# Shaping a minibinder for the NAS-27 peptidase domain

The starting design is a 77-residue minibinder that lays its last strand along a strand of its target, the peptidase M12A domain of the zinc metalloproteinase NAS-27 from Caenorhabditis elegans.

Target: AVIRQKHKKWKLPMPYSFDRNFPSRSRQRVLEAMQFWSEKTCVTFHENRYVYPHVSIFEGNGCWSFVGKQPSLREQSLSLERSCTDHTFVVAHEIAHTLGFYHEHARGDRDQFISIDYSNVNPNLTFAFAKESEKQLDHQEAAYEYGSVMHYSVDQFAVNTNRPVIYARDQKFAQAMGNRMRATFQDVSRMNVLYNCH

Starting design: MLELVEEEPLPDDEIESIFELKEGKDVLVKIIVISTKKGAYFYVFPNPYPGSLKFQYKAYDEKTGKFKTEDAEISFL

Computed backbone of the complex, before any changes:
């Protein structure tokens, strides 16, 4: 699922920079993740800290990104602590957020495909399972992708990690959720639709 | 819930906003925003919290010469 607002899309190539102290091994993993998106889609990236706005990639606390381009930011942070760059598709996941991807479960129709056991969710964190409004989220008429690189794992925010919070209504997809090993064909297709690739 | 817990003027017409997501007395996520005429700077202190946080911060509007409220969404892995 992706942003609906056209002004939150990046113009391509998307400009970016690395913080001065960003580790060179971690930089290589980011370049691999960018290469993945550029080989599979029309999305391209250009390293230039003097172009504004741009994405500023740094070693912060946790793996996080804004969803899409933020209209008032000249430098938009993308945080990748060291462990984030241990896996190329963790980085690809965060880059997808930057480019305008929401988590898959935020779809308005998600309850047709999953159920959430709120009794096993920390009550202060139930907002993490909120749907995005259809004014902000576009599911592009695409099938729900349990195995999306943008989908939560079954135990996300579980109080008792011995049982799931998220259950697939179609049992054959129960083990697909929480994938951070690859982007799926649907993930690539949705990126191509978002950026009007041919 | 992510809540605005403090908003203070700083020197040079800057604004410091502090947001917290709490569980009882424990702060799960803290976000500090320094809003300036040149841009806004975000300092995120997650206690490995994989989720999405929505909040409103002060962004400088060059057209009006005033700060305005702008929506932000930060998503973790």
């Amino acid at each position: 699922a992706v942003i609906r607002q056209k002004h939150k899309k990046w113009k391509l190539p998307m400009p970016y920079s690395f913080d001065r102290n960003f580790p060179s091994r971690s930089r290589q993993r980011v370049l691999e993740a960018m290469q993945f998106w550029s080989e599979k889609t029309c999305v391209t990236f250009h390293e230039n800290r003097y172009v504004y706005p741009h994405v500023s990639i740094f070693e912060g606390n946790g793996c996080w990104s804004f969803v899409g381009k933020q209209p008032s930011l000249r430098e938009q942070s993308l945080s990748l602590e060291r462990s984030c760059t241990d896996h190329t598709f963790v980085v690809a996941h965060e880059i997808a957020h930057t480019l305008g991807f929401y988590h898959e479960h935020a779809r308005g129709d998600r309850d047709q495909f999953i159920s959430i056991d709120y009794s096993n969710v920390n009550p202060n964190l139930t907002f993490a399972f909120a749907k995005e409004s259809e004014k902000q989220l576009d599911h592009q008429e695409a099938a729900y992708e349990y195995g999306s690189v943008m989908h939560y794992s079954v135990d996300q925010f579980a109080v008792n990690t011995n049982r799931p919070v998220i259950y697939a209504r179609d049992q054959k997809f129960a083990q697909a959720m929480g994938n951070r090993m690859r982007a799926t064909f649907q993930d690539v297709s949705r990126m191509n639709v978002l950026y009007n690739c041919h | 819930m992510l809540e605005l817990v403090e908003e203070e003027p700083l020197p040079d017409d800057e604004i410091e906003s502090i947001f917290e997501l709490k569980e009882g007395k424990d702060v799960l996520v803290k976000i500090i925003v320094i809003s300036t005429k040149k841009g806004a700077y975000f300092y995120v202190f997650p206690n490995p919290y994989p989720g999405s946080l929505k909040f409103q911060y002060k962004a400088y509007d060059e057209k009006t010469g005033k700060f305005k409220t702008e929506d932000a969404e930060i998503s973790f892995l």

Binder Glu73, Ser75 and Leu77 pair backbone to backbone with target Val67, Ser65 and Cys63. This brings the binder's tail to the target's zinc-binding motif, which includes His93, Glu94, His97 and His103. Binder Phe42, Val44 and Ile74 cover an aromatic patch at target Trp64 and Phe66, while binder Met1, Leu21 and Leu53 gather around target Phe127.

All structures here are computed, so every effect on binding is a prediction and not a measurement. Each round mutates the running best. Mutated residues always belong to the binder, and their contact partners to the target.

## The rim and the zinc-binding motif

Q: Round 1 is M1F/G24N/P50M. Met1 rests on target Phe127, Gly24 has no lasting contact, and Pro50 grazes Phe157. Do these mutations do anything to predicted binding?

A: Yes, they strengthen it, and this becomes the running best. Phe1 leaves Phe127, Asn24 brushes Asn124, and Met50 skims Tyr152, Gln156 and Phe157. Such faint contacts do not explain the gain.

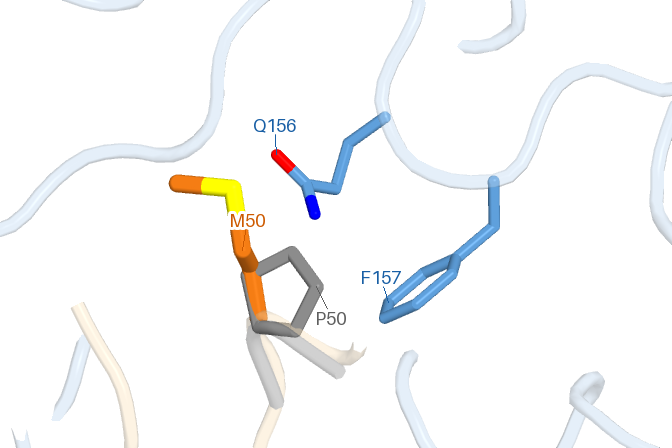
P50M beside target Gln156 and Phe157, with the old side chain gray, the new one orange and target residues blue. Dashes in these pictures mark polar contacts in a single prediction; some don't hold up in repeat predictions, and the text doesn't count them.

Q: Round 2 is A40S/S75V/L77H. Ala40 grazes target Leu73, Ser75 lies against His97, and Leu77 against Cys63 and Val90. If built, would this variant be expected to beat the running best?

A: Probably not; they would be about even, so it is set aside. His77 hydrogen-bonds to His93, Glu94 and His103, Ser40 pairs with the Ser72 backbone, and Val75 keeps the old contacts. The pose shifts and binder Leu21 leaves target Phe127, so gains and losses may cancel.

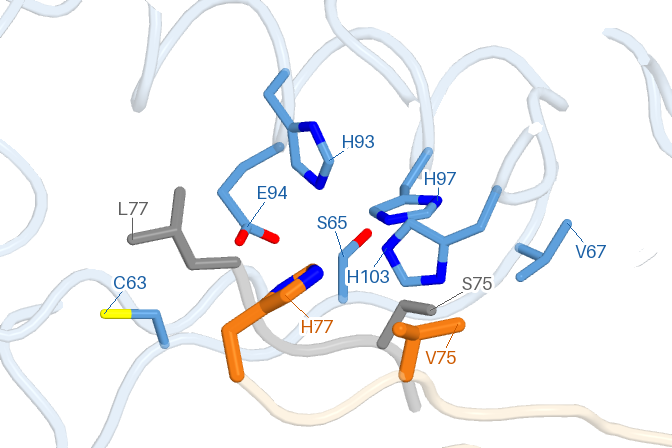
L77H and S75V near target His93, Glu94, His97 and His103.

Q: Round 3 is P46N/M50L/G51L. Pro46 sits against target Asn61, while Met50 and Gly51 skim the surface around Tyr152 and Phe157. Is predicted binding stronger or weaker?

A: Weaker, and the running best stands. Asn46 loses Asn61, and Leu50 only grazes Phe157. Leu51 reaches Leu125 and Phe127, but binder Leu53 leaves that ring, so the added bulk may displace an existing contact.

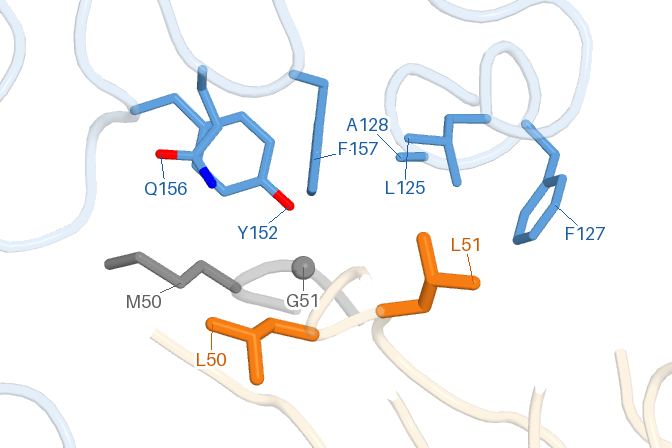
G51L and M50L near target Leu125, Phe127 and Phe157.

Q: Round 4 is E23L/M50N/L77W. Glu23 hydrogen-bonds to target Asn122, Met50 brushes Gln156 and its neighbors, and Leu77 touches Cys63 and Val90. Would this be expected to raise or lower binding?

A: Neither; binding is likely unchanged, and nothing is kept. Leu23 lies against Asn122 and Asn124, the Asn50 backbone bonds to Gln156, and Trp77 meets Val90, His93 and Arg180. There appears to be room for a large ring at the tail, with no net benefit in this combination.

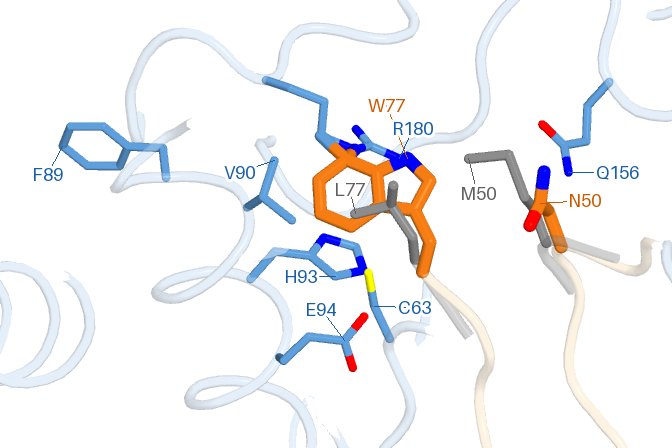
L77W and M50N near target Val90, His93, Gln156 and Arg180.

Q: Round 5 is E23N/G51I. Glu23 bonds to target Asn122, and Gly51 just reaches Tyr152 and Phe157. Does the pair affect predicted binding at all?

A: Yes, it weakens it and is dropped. Asn23 bonds to Asn124 instead, and Ile51 contacts Leu125, Phe127 and Phe157. Binder Leu53 again loses target Phe127, which hints that a bulky residue at position 51 competes with it.

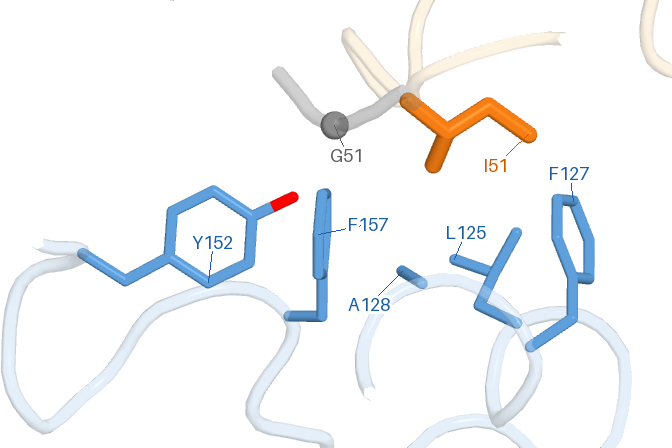
G51I beside target Leu125, Phe127 and Phe157.

Q: Round 6 is E23N/M50P. Glu23 bonds to target Asn122, and Met50 lightly touches Tyr152, Gln156 and Phe157. Would this variant be predicted to outdo the running best?

A: Probably not; they would be level, and the running best stays. Asn23 again bonds to Asn124, and Pro50 rests on Phe127. Since E23N is tolerated here, G51I is the likelier cause of the loss in round 5.

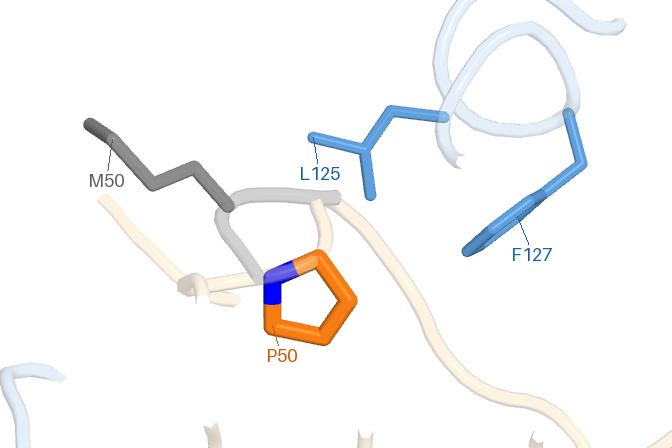
M50P near target Leu125 and Phe127, with the old binder laid onto the new pose.

Q: Round 7 is K22T/L77H. Lys22 grazes target Asn124, and Leu77 nestles against Cys63 and Val90. Which word fits the modeled binding, stronger or weaker?

A: Weaker, so neither is kept. Thr22 has no lasting contact, while His77 bonds to His93, Glu94, His97 and His103. As in round 2, binder Leu21, Val44 and Tyr49 lose contacts, so the tail's new bonds may come at a cost elsewhere.

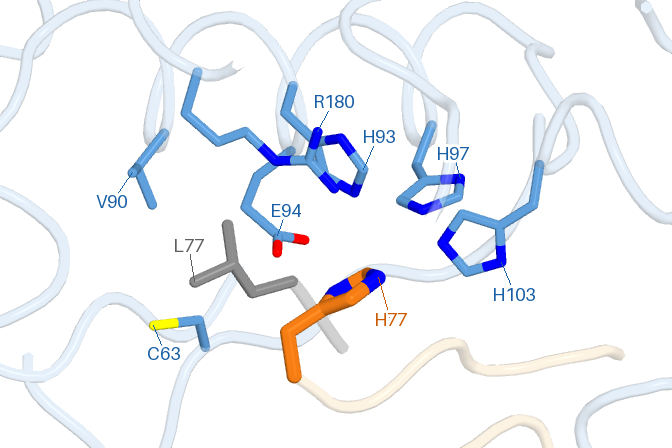
L77H among target His93, Glu94, His97 and His103.

## The aromatic patches and the paired strand

Q: Round 8 is E23Q/K54N/I74Y. Glu23 bonds to target Asn122, Lys54 forms a salt bridge with Glu132, and Ile74 sits on Trp64 and Phe66. Should we expect binding to rise or fall?

A: Fall, most likely, and by a lot; the variant is dropped. It has no reliable modeled placement, so new contacts cannot be read. Losing the salt bridge could contribute, as could forcing a larger, more polar ring onto the aromatic patch.

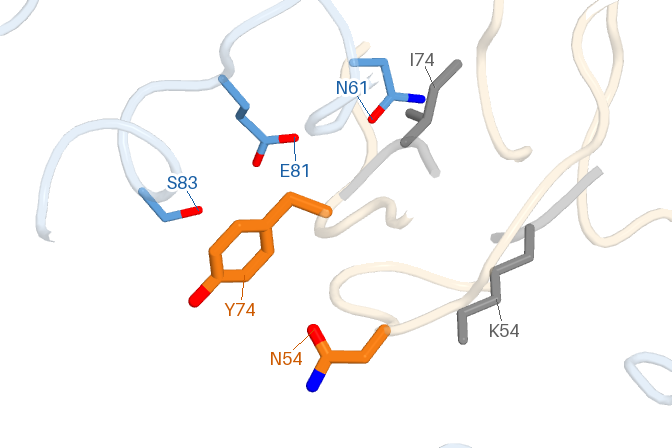
I74Y and K54N with target Asn61, Glu81 and Ser83, the old binder laid onto the new pose.

Q: Round 9 is M50Q/I74H. Met50 skims the target around Phe157, and Ile74 covers Trp64 and Phe66. Does this do anything to predicted binding?

A: Yes, it weakens it greatly and is discarded. Again the binder's placement is uncertain. Position 50 tolerates several other residues, so suspicion falls on replacing Ile74, whose branched, nonpolar side chain probably fits the two rings well.

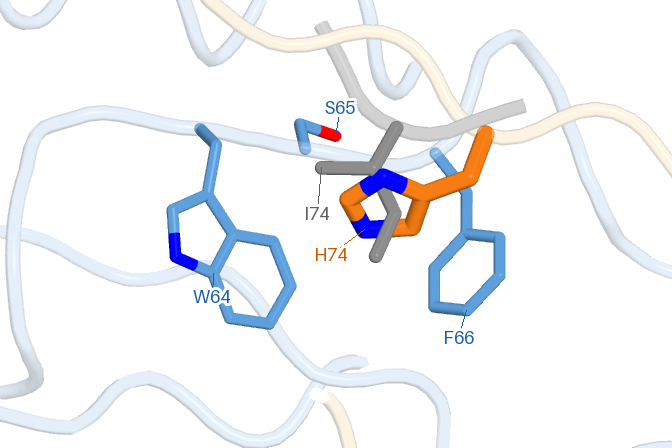
I74H beside target Trp64, Ser65 and Phe66.

Q: Round 10 is Y49F/S75V. Tyr49 touches target Leu125 and Phe157, while Ser75 pairs with Ser65 and lies against His97. If built, would this be expected to bind better than the running best?

A: Probably not; they would be even, and nothing carries forward. Phe49 touches Leu125 and Phe127, and Val75 adds contact with Val67. Strand pairing uses backbone atoms, which may explain why it survives the swap.

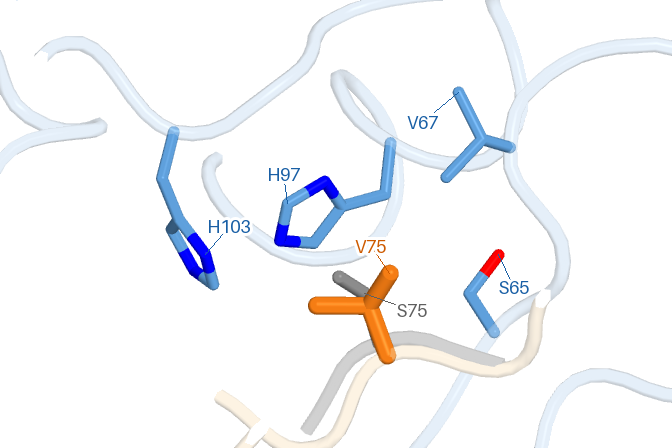
S75V near target Ser65, Val67, His97 and His103.

Q: Round 11 is L21W/K68L. Leu21 lies against target Leu125 and Phe127, and Lys68 brushes Ser72. Is the prediction stronger or weaker binding?

A: Weaker, so the running best holds. Trp21 keeps only Phe127, and Leu68 has no lasting contact. Binder Val44 and Pro46 also lose contacts with target Asn61, suggesting that the large indole may unsettle the fit.

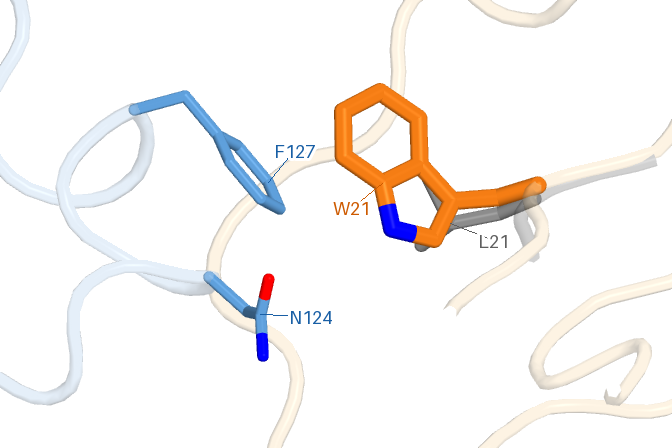
L21W near target Asn124 and Phe127, with the old binder laid onto the new pose.

## The tail and the flanking loops

Q: Round 12 is F1M/E23D/L77N. Phe1 has no lasting contact, Glu23 bonds to target Asn122, and Leu77 touches Cys63 and Val90. Would this be expected to raise or lower binding?

A: Raise it, most likely, giving a new running best. Met1 regains Phe127, Asp23 bonds to both Asn122 and Asn124, and the Asn77 backbone bonds to Cys63 and His103. The shorter acid may suit the two amides, though no mutation is tested alone.

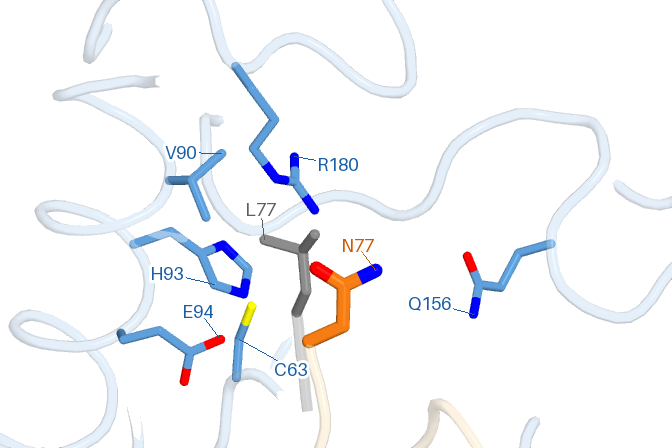
L77N near target Cys63, Val90, His93 and Glu94.

Q: Round 13 is M50K/S75V. The Met50 backbone now bonds to target Gln156, and Ser75 to His97 and His103. Do these mutations move predicted binding at all?

A: Yes, they strengthen it slightly, and both are kept. Lys50 lies on Phe157. Val75 gives up the histidine bonds, but binder Asn77 gains bonds to target His93 and Glu94, which may compensate.

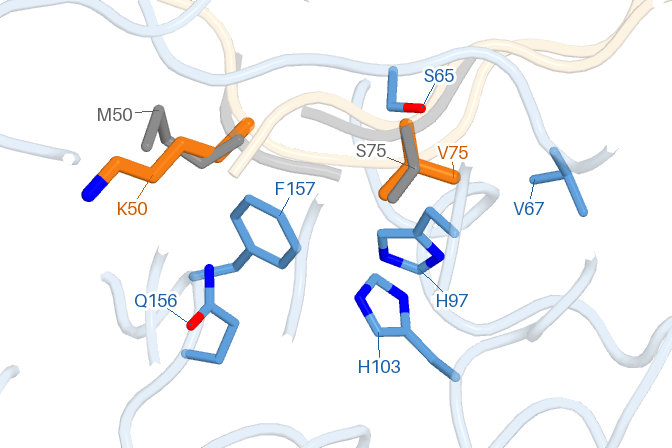
S75V and M50K near target His97, His103, Gln156 and Phe157.

Q: Round 14 is P46V/A59M/F76V. Pro46 contacts target Asn61, Ala59 grazes Ser72, and Phe76 rests on Trp64. Would this variant be predicted to beat the running best?

A: Probably not; it would fall short, and it is dropped. Both valines keep the old partners, and Met59 reaches Ser72 and Leu73. A smaller residue may cover Trp64 less well, and binder Leu53 loses target Phe127, but the cause is not isolated.

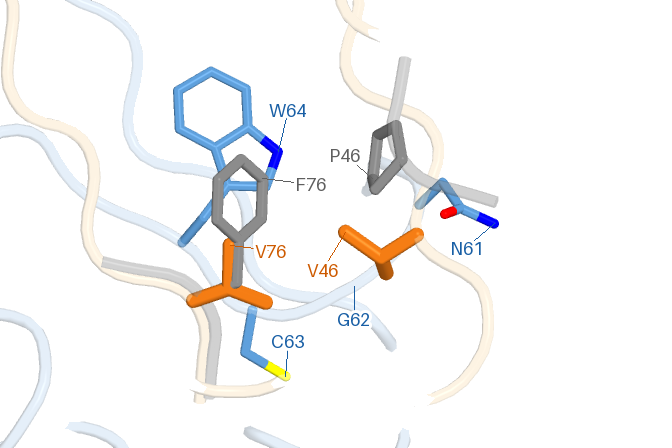
P46V and F76V near target Asn61 and Trp64.

## The edges of the interface

Q: Round 15 is F55L/Q56E/G65K. Binder Phe55, Gln56 and Gly65 all lack lasting contact with the target. Is modeled binding stronger or weaker?

A: Much stronger, and all three join the running best. The new residues make no lasting contact either, although binder Tyr57 now meets target Ser72. The contacts do not explain so large a gain; an effect on the binder's own fold is one possibility.

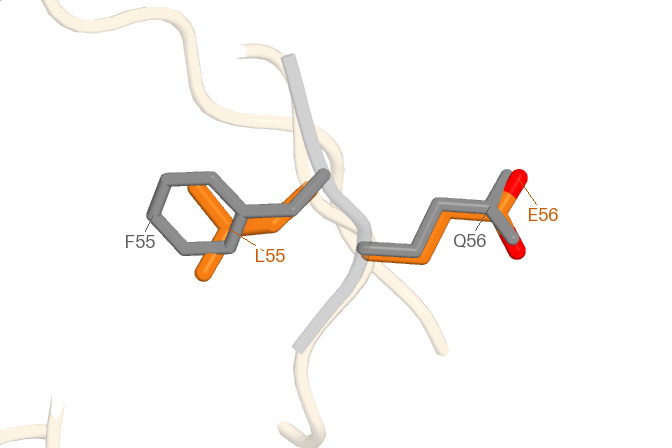
F55L and Q56E, with no target residue close enough to be drawn.

Q: Round 16 is K38E/P48G. The Lys38 backbone bonds to target Arg74, and Pro48 brushes Asn61. Would the pair be expected to raise or lower binding?

A: Raise it slightly, most likely, and both carry forward. Glu38 only grazes Arg74, and Gly48 skims Leu125. Reversing a positive charge near arginine or loosening the loop might help, but these light contacts settle little.

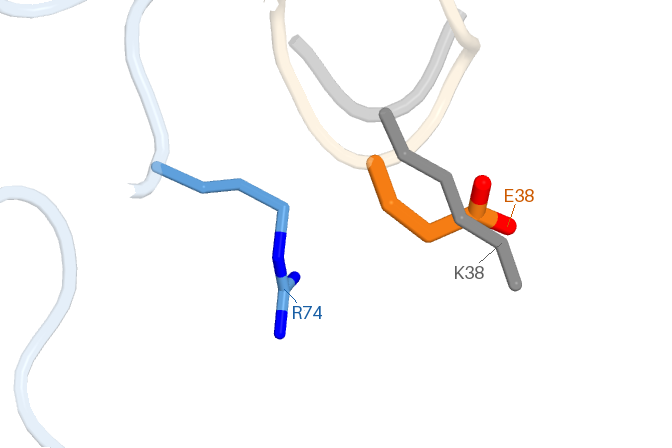
K38E beside target Arg74.

Q: Round 17 is N24G/V44I/D71E. Asn24 has no lasting contact, Val44 touches target Trp64, and Asp71 makes a salt bridge and a backbone bond with Lys8. Does predicted binding change?

A: Not really, so the running best stays. Gly24 remains free, and Ile44 extends to Phe66. Glu71 keeps the backbone bond but trades the salt bridge for a hydrogen bond to Gln136. These changes may offset one another.

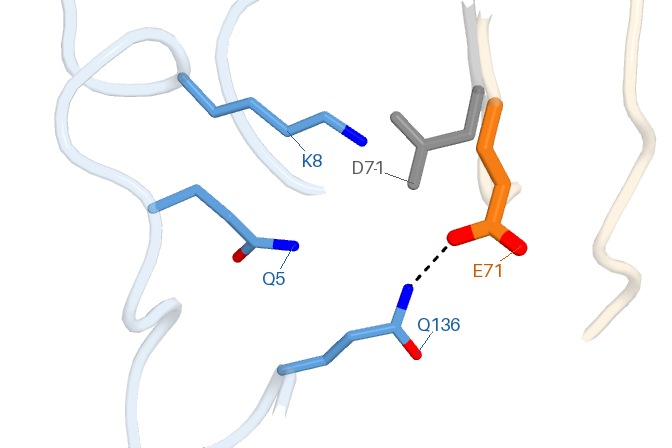
D71E near target Gln5, Lys8 and Gln136.

## The histidine cluster

Q: Round 18 is V75S/N77H. Val75 lies against target His97, and Asn77 bonds to Glu94, His97 and His103. If built, would this be expected to beat the running best?

A: Most likely yes, by a little, and it takes over. Ser75 bonds to His97 and His103, while His77 bonds to His93 and Glu94 and leans on the His93 ring. Unlike in rounds 2 and 7, binder Leu21 contacts target Phe127 with His77 present, so histidine's value may depend on the surrounding design.

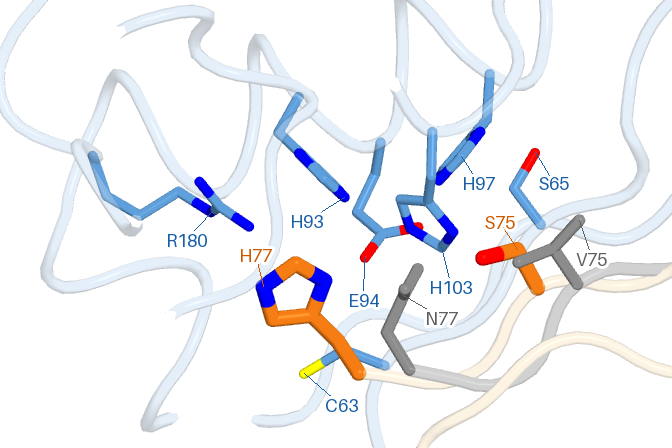
N77H and V75S among target His93, Glu94, His97 and His103.

Q: Round 19 is Y49F/S75V/H77N. Tyr49 touches target Leu125, Phe127 and Phe157, Ser75 bonds to His97 and His103, and His77 to His93 and Glu94. Is predicted binding stronger or weaker?

A: Slightly weaker, so none is kept. Phe49 loses Phe157 and Val75 loses the histidine bonds, although Asn77 bonds to His93, Glu94 and His103. The small loss is consistent with undoing round 18, but Y49F may contribute.

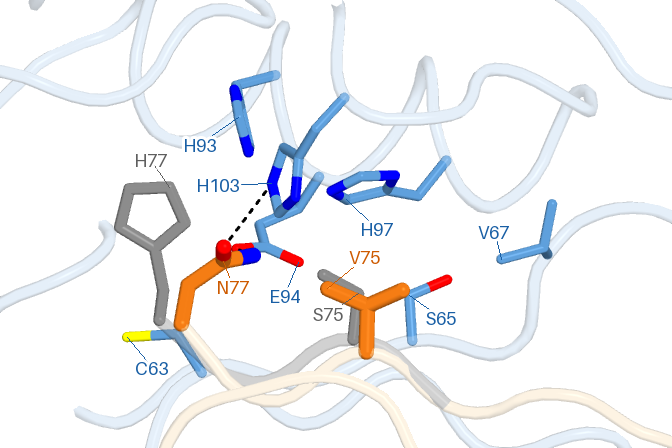
H77N and S75V near target His93, Glu94, His97 and His103.

## The whole interface

The best design overall comes from round 18 and is predicted to bind far better than the start, with a confidently modeled interface. It carries E23D/G24N/K38E/P48G/P50K/F55L/Q56E/G65K/L77H.

Final design: MLELVEEEPLPDDEIESIFELKDNKDVLVKIIVISTKEGAYFYVFPNGYKGSLKLEYKAYDEKTKKFKTEDAEISFH

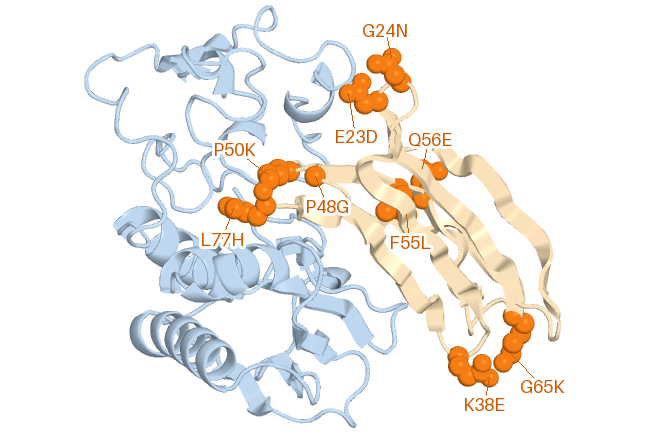
The final complex, with the target pale blue, the binder pale orange and side chains that differ from the start as orange spheres.

The predictions favor a binder whose positions 73, 75 and 77 pair with the backbone of target Val67, Ser65 and Cys63. Beside that strand, they favor nonpolar cover for target Trp64 and Phe66, supplied by binder Ile74 with Phe42, Val44 and Phe76. At the target's histidine cluster, the polar pair Ser75 and His77 has a slight edge in the final setting, though other residues are tolerated.

Around target Leu125, Phe127 and Phe157, the favored binder side chains are hydrophobic or aromatic: Met1, Leu21, Tyr49 and Leu53. Binder Asp23 offers a short acid to target Asn122 and Asn124, and binder Lys54 a positive charge to target Glu132. Positions outside the contact surface also deserve attention, since the largest predicted gain comes from F55L/Q56E/G65K together.

Above all, the predictions argue against polar rings at binder position 74. They also caution against bulk at Gly51, tryptophan at position 21 and replacing Pro46, although each of these is seen only alongside other mutations.